Target, a DUF6593 domain-containing protein from Amanita (possibly one domain of it): MEAVFDNGTNLLNAHICARHDNSIIYSVTTTFGFWGQKMVTFLKDANPPLGESATVGAINWRERYFEVYAQRRPISEIKRKEPISIQKARYWKWSTDAREYQARFEKNEWQVQLVEEDSKEPVGSFSVSFRPHLIRKAKPPSLKLSRKALERDEVFLILLLIYLEAKRQEGSNFGPLAGTGAW
Starting binder, a 73-residue minibinder: LVVYKLTPEEFAEGVARELEKTRGLSLEELKDYVAKRLDYVRTMEPNYANPENQELYAEFGDAIIEEWKRRNG

Structure prediction before any mutation:
């Protein structure tokens, strides 16, 4: 899957659109409240299966959990930190029985790879909005998920990549989400 | 769209909190900070589209500047 966000300024209130035809795959919606504190981000299927809820995932920023298909898990149970590491590696898995992913940020791109595989090839990536040239239009945020990622963990990885980029921007003085949290 | 409601106490506490976060900034730096925060809210917060909320945010930004002037001036 290759997709783009239709809002480079606010990835937390945007559509995720297929690159090839610009059709909407998901909507991402968030309210920040008056004080600019992120509340809940919802991931909604633009074309839900008949009789199913459009909401397929959520990030609860205040209570610090993910929700995937109506199952909630605290971020503290999803994330595994190596306490002492030169790489400062962070590992993510949805549940004890799920595959584990390592996430890294390099060259304006979040990359996730399967820990159990010796391959360096990422199974998912999120390229942030950036201006490759001073006089050229900034490129929109883009999302890529391999067949392996789509088979098991599509919603989880989309939420994870959104979460990681939102946290990265929150910690900076220049990104679209700089200064989010408290007013 | 939701219309925000703040008590006078919540509003005043918010102003004080922002002045503490920006301790040591000059008036010009504080104005720049407030302008950037308002631009962020305009861009990011869907409820900003409500005119009542636009007025509240503007009032809050103005209150930060005026309270800085009162304390430093």
């Amino acid at each position: 899957m290759e997709a783009v966000f239709d809002n480079g300024t606010n990835l937390l209130n945007a559509h995720i659109c297929a690159r090839h035809d610009n059709s909407i795959i998901y909507s991402v919606t968030t309210t920040f409240g008056f004080w600019g504190q992120k509340m809940v981000t919802f991931l909604k299927d633009a074309n839900p299966p008949l009789g199913e809820s459009a909401t397929v995932g959520a990030i609860n920023w205040r209570e610090r959990y993910f929700e995937v298909y109506a199952q909630r898990r605290p971020i503290s149970e999803i994330k595994r930190k190596e306490p002492i590491s030169i790489q400062k590696a962070r590992y993510w898995k949805w549940s004890t029985d799920a595959r584990e992913y390592q996430a890294r940020f390099e060259k304006n791109e979040w990359q996730v790879q399967l820990v159990e595989e010796d391959s360096k090839e990422p199974v998912g990536s999120f390229s942030v909005s950036f201006r490759p040239h001073l006089i050229r239009k900034a490129k929109p945020p883009s999302l890529k998920l391999s067949r392996k990622a789509l088979e098991r963990d599509e919603v989880f990885l989309i939420l994870l990549l959104i979460y990681l980029e939102a946290k990265r921007q929150e910690g900076s003085n220049f990104g679209p989400l700089a200064g989010t949290g408290a007013w | 769209l939701v219309v925000y409601k703040l008590t006078p106490e919540e509003f005043a506490e918010g102003v004080a909190r922002e002045l503490e976060k920006t301790r040591g900034l000059s008036l010009e730096e504080l104005k720049d900070y407030v302008a950037k925060r308002l631009d962020y809210v305009r861009t990011m917060e869907p409820n900003y589209a409500n005119p009542e909320n636009q007025e509240l945010y503007a009032e809050f930004g103005d209150a930060i500047i005026e309270e800085w002037k009162r304390r430093n001036g």

The site is rich in aromatic surface. Its core is the target stretch Phe32, Gly33, Phe34, Trp35 and Gly36, with Lys38 just beyond. Around it lie the target's loop residues Thr9 to Asn13, Leu177, Thr180 and Trp183, and the helix residues Glu170, Asn173 and Phe174.

The binder is a short N-terminal loop followed by three helices. Its Tyr4 and Leu6, in that loop, cover target residues 33 to 35. On helix 3, binder Leu56, Tyr57 and Phe60 meet target Phe34, and Phe60 also reaches Trp35 and Trp183. Binder Glu18 (helix 1) and Arg37 and Leu38 (helix 2) rest against target Trp183. At the end of helix 2, binder Thr43 and Met44 meet the loop around target Asn10.

All structures and binding effects here come from computation, not from measurement. Each trial modifies the parent sequence, meaning the best design so far.

## Trial 1: R37E/E45P

Two substitutions enter together: R37E reverses a charge on helix 2, and E45P puts proline in the loop that follows. The predicted interface is likely worse than that of the parent sequence, which stays as it is. In the parent, Arg37 lies against target Trp183, and the Glu45 side chain hydrogen-bonds to the backbone of target Phe32. The variant's modelled pose is too uncertain to show what replaces these contacts. Proline's side chain cannot form Glu45's hydrogen bond, which may contribute, but the pair cannot be separated.

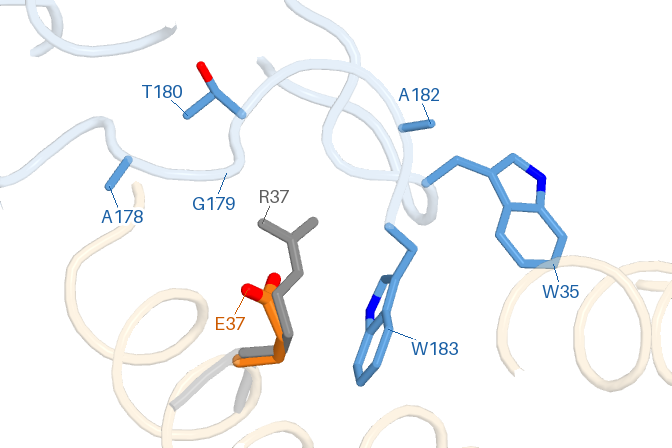
R37E laid onto the earlier design's pose, with the old side chain gray, the new one orange and target residues, including Trp35, Ala182 and Trp183, blue. Only one of the repeated predictions is pictured each time, with dashes for its possible hydrogen bonds; the description keeps to bonds found in a majority of the models.

## Trial 2: E10M

This substitution, on helix 1, trades an acidic side chain for a hydrophobic one. Following E10M, the binder is predicted to bind the target more weakly, so the parent sequence is kept. Glu10 sits at the rim of the interface and only grazes target Trp35, leaving little direct contact to lose. The variant's pose is not reliable enough to read, and the contacts do not explain the drop.

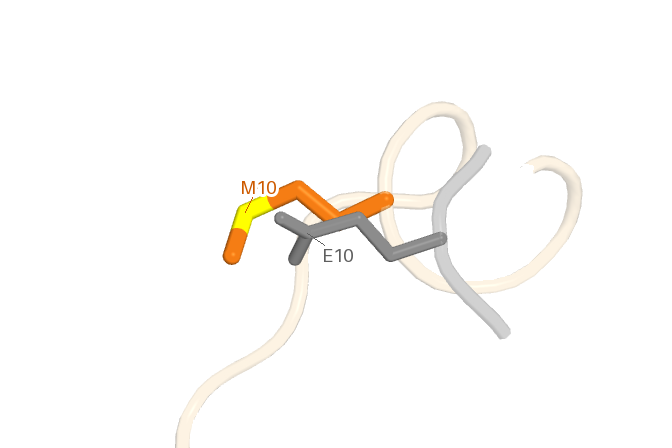
E10M in close-up, with no target residue near enough to be drawn.

## Trial 3: P46V

The change falls in the loop after helix 2. Computed for P46V is weaker binding to the target, and the parent sequence again stands. Pro46 merely skims target Asn13 and Thr30, and the model of the variant gives no trustworthy view of Val46. One possible reason is that valine gives up proline's rigidity in this loop.

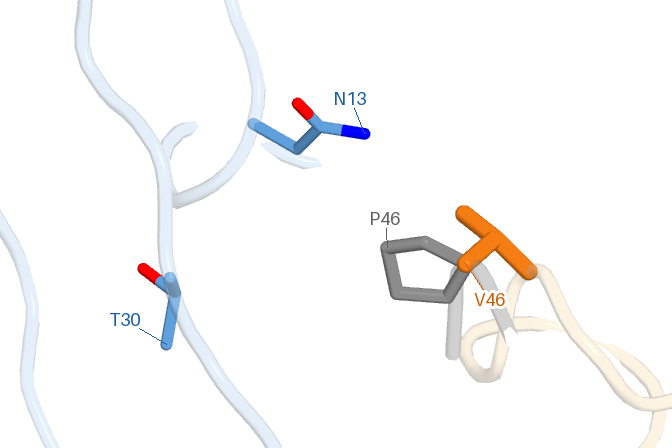
P46V beside target Asn13 and Thr30.

## Trial 4: E18Q

On helix 1, glutamine replaces a glutamate of nearly the same size, removing a negative charge. Relative to the parent sequence, E18Q is predicted to make a better binder, and it is carried forward. Glu18 packs against target Trp183; Gln18 keeps that contact and adds a side-chain hydrogen bond to the Trp183 backbone. Binder Lys21 gains a similar bond, and binder Val41 now touches Trp183. A neutral amide may simply suit this spot better than a carboxylate.

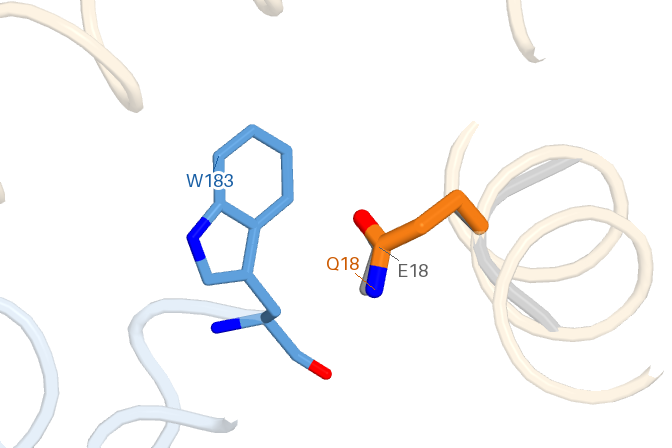
E18Q at target Trp183, with the old binder laid onto the new pose.

## Trial 5: Y57F

On helix 3, this substitution removes a hydroxyl and keeps the ring. The Y57F variant, modelled in complex with the target, is seemingly no different as a binder, and the parent sequence is retained. Tyr57 packs on target Phe34 and Trp183, and its side chain hydrogen-bonds to the Phe34 backbone. Phe57 loses that bond but keeps both aromatic contacts and adds target Ala182. The preserved ring packing may offset the missing hydrogen bond.

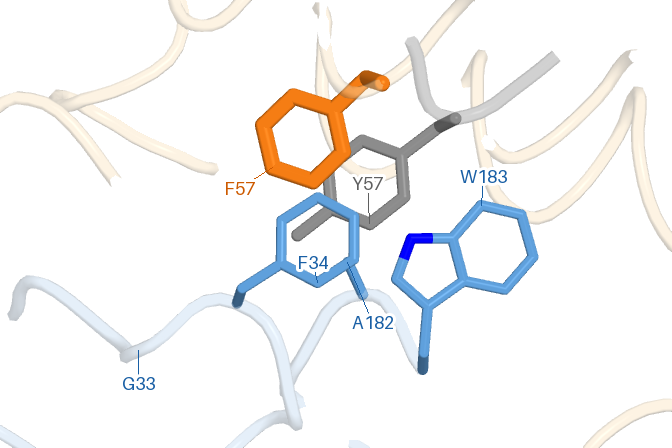
Y57F among target Gly33, Phe34, Ala182 and Trp183.

## Trial 6: R17K/Q18N

Two neighbors on helix 1 change, each to a shorter side chain of similar character. Applied to the parent sequence, the pair is predicted to be binding-neutral, and it is not adopted. Arg17 only brushes target Trp35 and Trp183, and Lys17 makes no lasting contact. Gln18 works on Trp183, whereas Asn18 packs on and hydrogen-bonds to Trp35 instead. Binder Arg37 gains contact with Trp35 while Lys21 loses its bond to the Trp183 backbone, so gains and losses may roughly cancel.

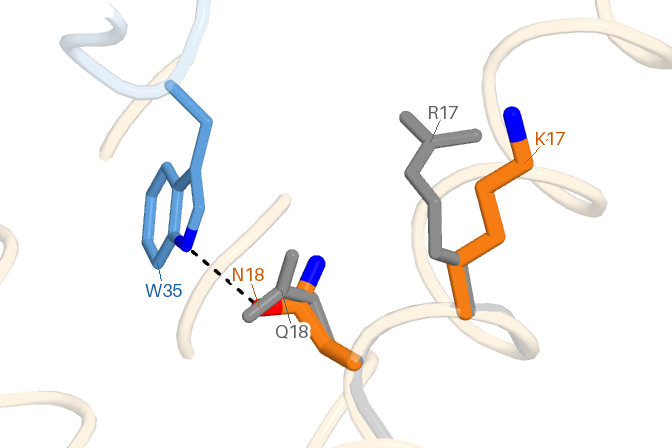
Q18N and R17K near target Trp35, with the old binder laid onto the new pose.

## Trial 7: E45N

In the loop after helix 2, asparagine replaces glutamate, giving a shorter and uncharged side chain. The predicted interface is likely better than that of the parent sequence, so Asn45 joins Gln18 in the new parent. Locally this looks like a loss: Asn45 still packs on target Phe32, but Glu45's hydrogen bond to the Phe32 backbone is gone. The gains appear elsewhere, with binder Tyr33 reaching target Leu177, and binder Arg37 packing on Phe174 and hydrogen-bonding to the Leu177 backbone. Those may account for the result; the contacts at position 45 do not.

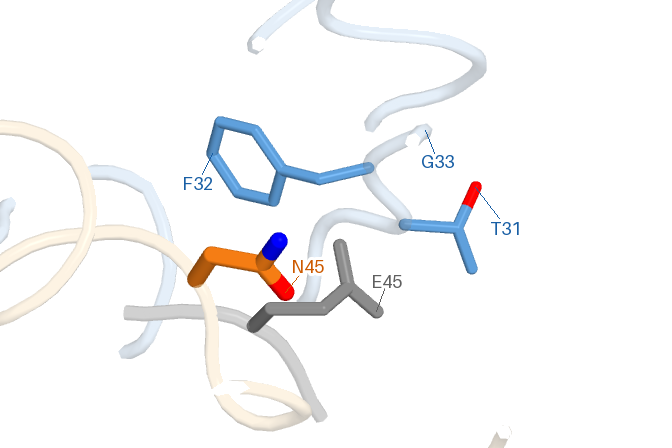
E45N near target Thr31, Phe32 and Gly33.

## Trial 8: T22F/P46Y

Two large aromatic side chains enter at once, T22F on helix 1 and P46Y in the loop after helix 2. Following T22F/P46Y, the binder is predicted to bind far more weakly, and the parent sequence remains. Thr22 lightly touches target Leu177, and Pro46 packs on target Phe32. The modelled complex is too unsure to place either new ring. Their bulk may be hard to accommodate, though the blame cannot be divided between them.

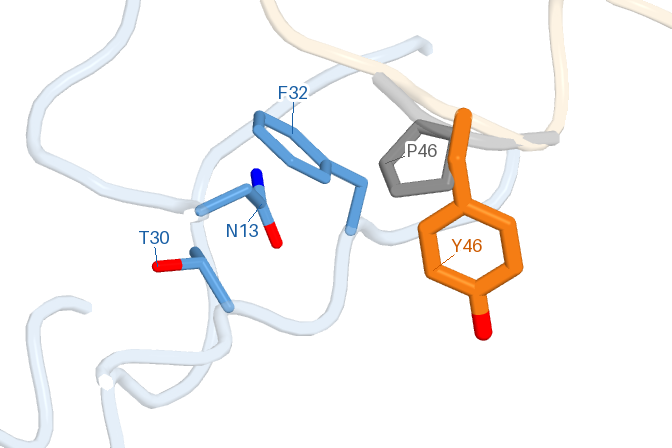
P46Y beside target Asn13, Thr30 and Phe32.

## Trial 9: N45Q

This substitution lengthens the amide side chain at position 45. Computed for N45Q is essentially unaltered binding, and the parent sequence keeps Asn45. Gln45 still packs on target Phe32 and adds side-chain hydrogen bonds to the backbones of Phe32 and Gly33. Meanwhile, binder Arg37 loses its bond to the Leu177 backbone and binder Ile64 its contact with Trp183. Local gains may be paid for at a distance.

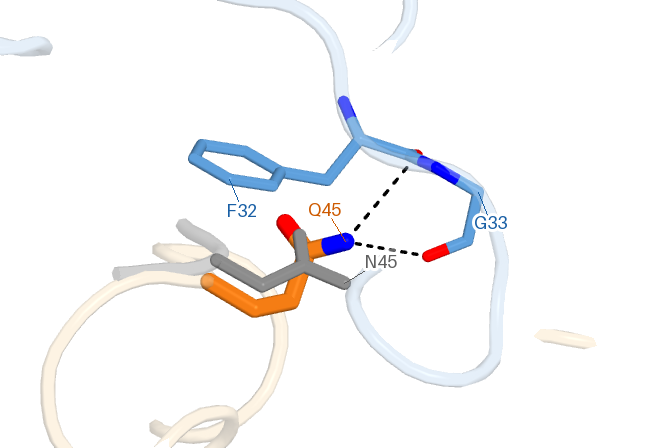
N45Q at target Phe32 and Gly33.

## Trial 10: T43S

Near the end of helix 2, serine replaces threonine, which amounts to deleting one methyl group. Relative to the parent sequence, T43S is predicted to make a poorer binder and is dropped. Thr43 packs on target Thr9, and its backbone hydrogen-bonds to target Asn10. Ser43 keeps the backbone bond but loses the packing. The missing methyl is a plausible cause, although binder Arg37 also loses its bond to the Leu177 backbone.

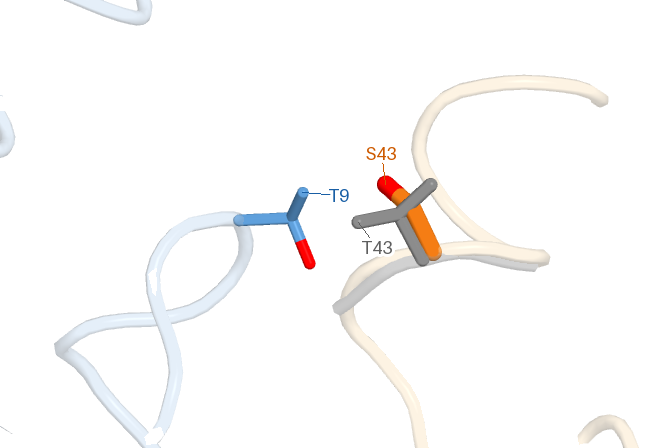
T43S beside target Thr9.

## Trial 11: R17E/M44I

R17E reverses a charge on helix 1, and M44I puts a branched side chain at the end of helix 2. The variant, modelled in complex with the target, is seemingly a weaker binder, so the parent sequence stays. Arg17's light touch on target Trp35 and Trp183 disappears with Glu17. Met44 packs on target Asn10, Leu12 and Phe32; Ile44 loses Leu12, along with a backbone hydrogen bond to Asn13. Isoleucine may reach less far than methionine, but the two changes are not separated.

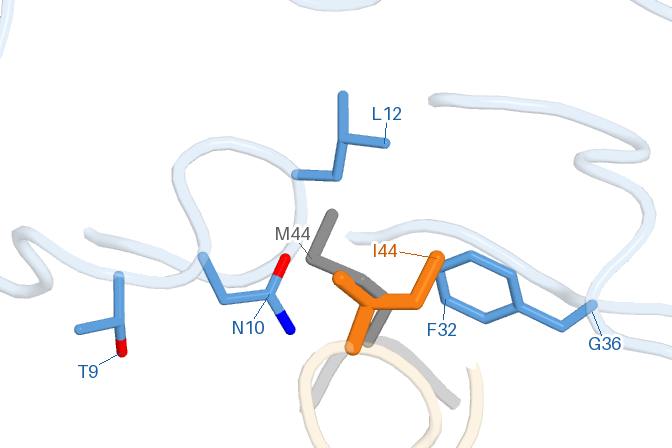
M44I among target Thr9, Asn10, Leu12, Phe32 and Gly36.

## Trial 12: L56D

On helix 3, an acid replaces a hydrophobic side chain. Applied to the parent sequence, L56D is predicted to disfavor binding strongly, and it is rejected. Leu56 packs on target Phe34. No dependable pose shows where Asp56 goes, but a charged carboxylate is a poor match for an aromatic surface.

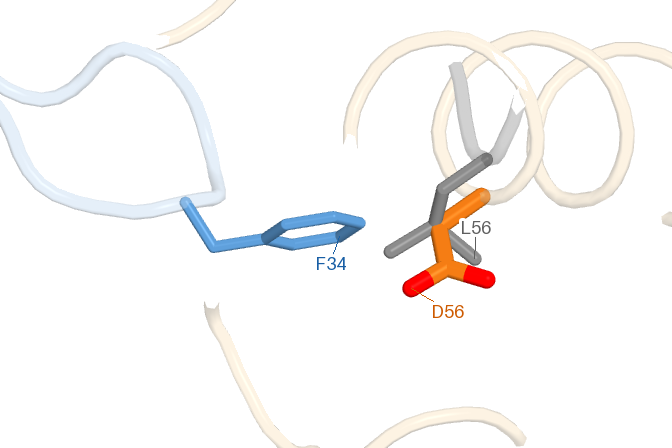
L56D facing target Phe34.

## Trial 13: R37Y/L38Y

Two adjacent tyrosines go onto helix 2. The predicted interface is likely worse than that of the parent sequence, which is kept. Arg37 forms a salt bridge with target Glu170, packs on Phe174, Ala182 and Trp183, and hydrogen-bonds to the Leu177 backbone. Tyr37 retains Trp183 and bonds to the Phe34 backbone instead. Leu38 packs on Trp183, while Tyr38 finds no steady contact. Tyrosine's bulk may suit position 38 badly, but the pair leaves this open.

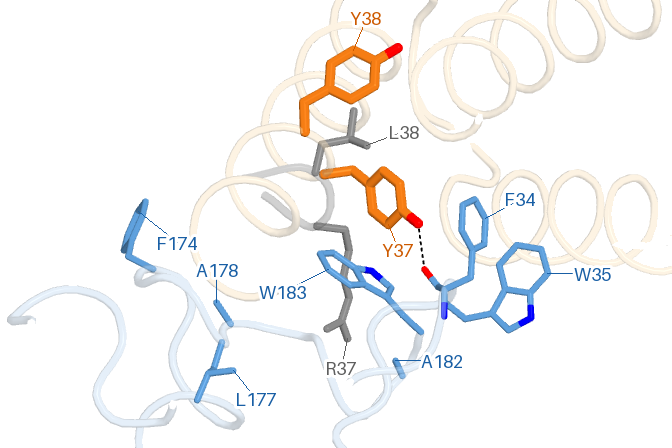
R37Y and L38Y among target Phe34, Trp35, Phe174, Leu177 and Trp183.

## Trial 14: R37N/Y57H

R37N shortens a charged side chain on helix 2, and Y57H swaps one aromatic ring for another on helix 3. Following R37N/Y57H, the binder is predicted to bind the target far more strongly, and both are carried forward. Asn37 gives up the salt bridge with target Glu170 but keeps Phe174, packs on Trp35 and hydrogen-bonds to the Trp35 backbone. His57 keeps Phe34 and adds the same two kinds of contact with Trp35. This shared focus on Trp35 may underlie the gain, which cannot be assigned to either change alone.

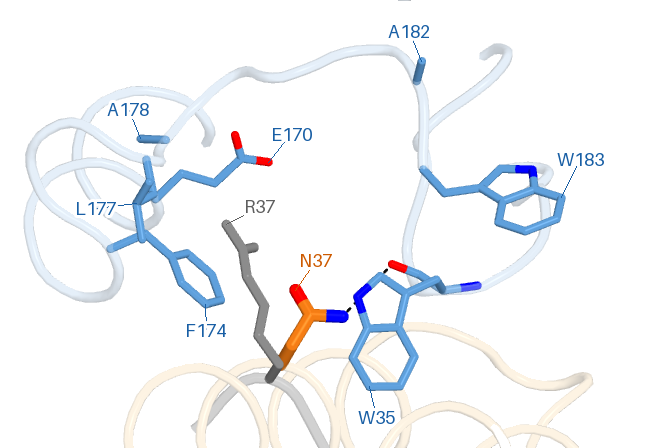
R37N near target Trp35, Glu170, Phe174, Leu177 and Trp183.

## Trial 15: N37R/T43I

N37R restores the starting arginine, while T43I enlarges a hydrophobic contact point on the same helix. Computed for the pair is weaker binding to the target, and the parent sequence holds. Arg37 regains the salt bridge with target Glu170 and bonds to Thr180, but loses Asn37's hydrogen bond to the Trp35 backbone. Ile43 keeps Thr43's contacts with Thr9 and Asn10. The lost Trp35 bond may matter more than the regained charge pairing, though T43I could also contribute.

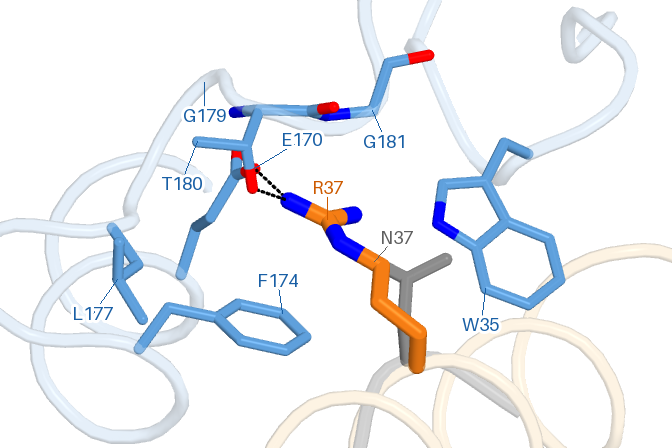
N37R near target Trp35, Glu170, Phe174 and Thr180.

## Trial 16: R17Y

On helix 1, an aromatic ring replaces a long, positively charged side chain. Relative to the parent sequence, R17Y is predicted to make a far poorer binder, and it is discarded. Arg17 packs on target Trp183. Tyr17 cannot be placed with any confidence, and the known contacts do not explain so large a fall.

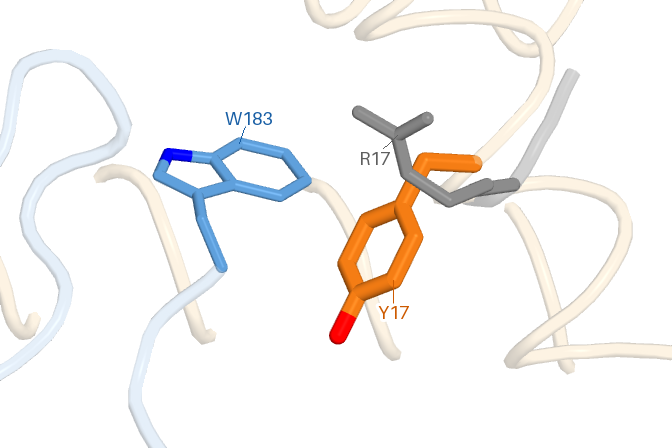
R17Y beside target Trp183.

## Trial 17: Y40M

On helix 2, a flexible hydrophobic side chain replaces tyrosine. The Y40M variant, modelled in complex with the target, is seemingly a far weaker binder, so the parent sequence stands. Tyr40 packs on target Phe32, Gly36 and Phe174 and hydrogen-bonds to Glu170. Met40 keeps only Gly36 of these, adding Thr180. The binder's pose shifts, and contacts from binder Tyr4, Leu6 and Gln18 are lost too. Methionine has neither the ring nor the hydroxyl, which may be why it cannot stand in.

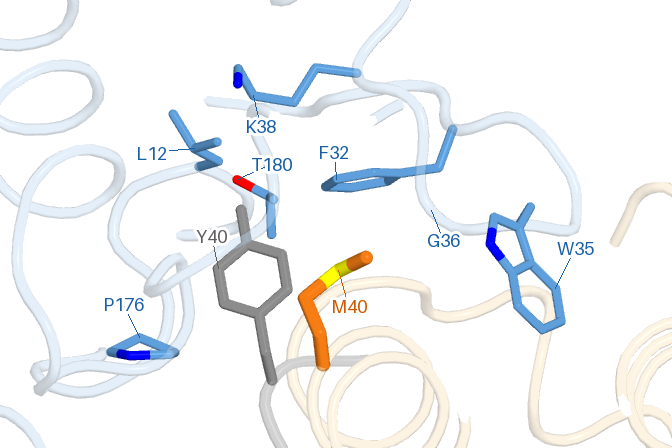
Y40M among target Phe32, Trp35, Gly36, Lys38 and Thr180.

## The final design

The best design overall comes from trial 14. It carries E18Q, E45N, R37N and Y57H, and is predicted to bind far better than the start: LVVYKLTPEEFAEGVARQLEKTRGLSLEELKDYVAKNLDYVRTMNPNYANPENQELHAEFGDAIIEEWKRRNG

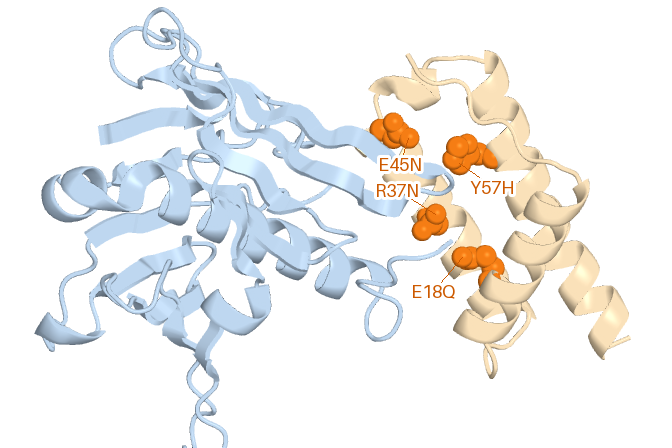
The whole final complex, target pale blue and binder pale orange, with the side chains that differ from the start as orange spheres.

## What this target wants from a binder

The predictions favor a binder that covers the target's aromatic strip, Phe32 to Trp35, and reaches out to Trp183 and Phe174. Hydrophobic side chains belong at the center: Leu56 and Phe60 on Phe34, with Leu6 beside them. An acid at position 56 is strongly disfavored. Tyr40 appears to need both its ring and its polar group, since methionine fares far worse.

Around that core, the predictions lean toward neutral polar side chains. Glutamine improves on glutamate at 18, and asparagine does so at 45, where glutamine does about as well. Asparagine at 37 and histidine at 57 look highly favorable together, both engaging Trp35, but their separate shares are unknown. Phenylalanine at 57 was neutral in an earlier parent.

At the edge near Thr9 and Asn10, threonine at 43 is preferred over serine, and methionine at 44 is probably worth keeping. Tyrosine at 17 is best avoided, as is replacing Pro46, although its tyrosine variant was tested only alongside another change. More contacts did not always mean a better prediction, so a new hydrogen bond or salt bridge should be weighed against what it displaces.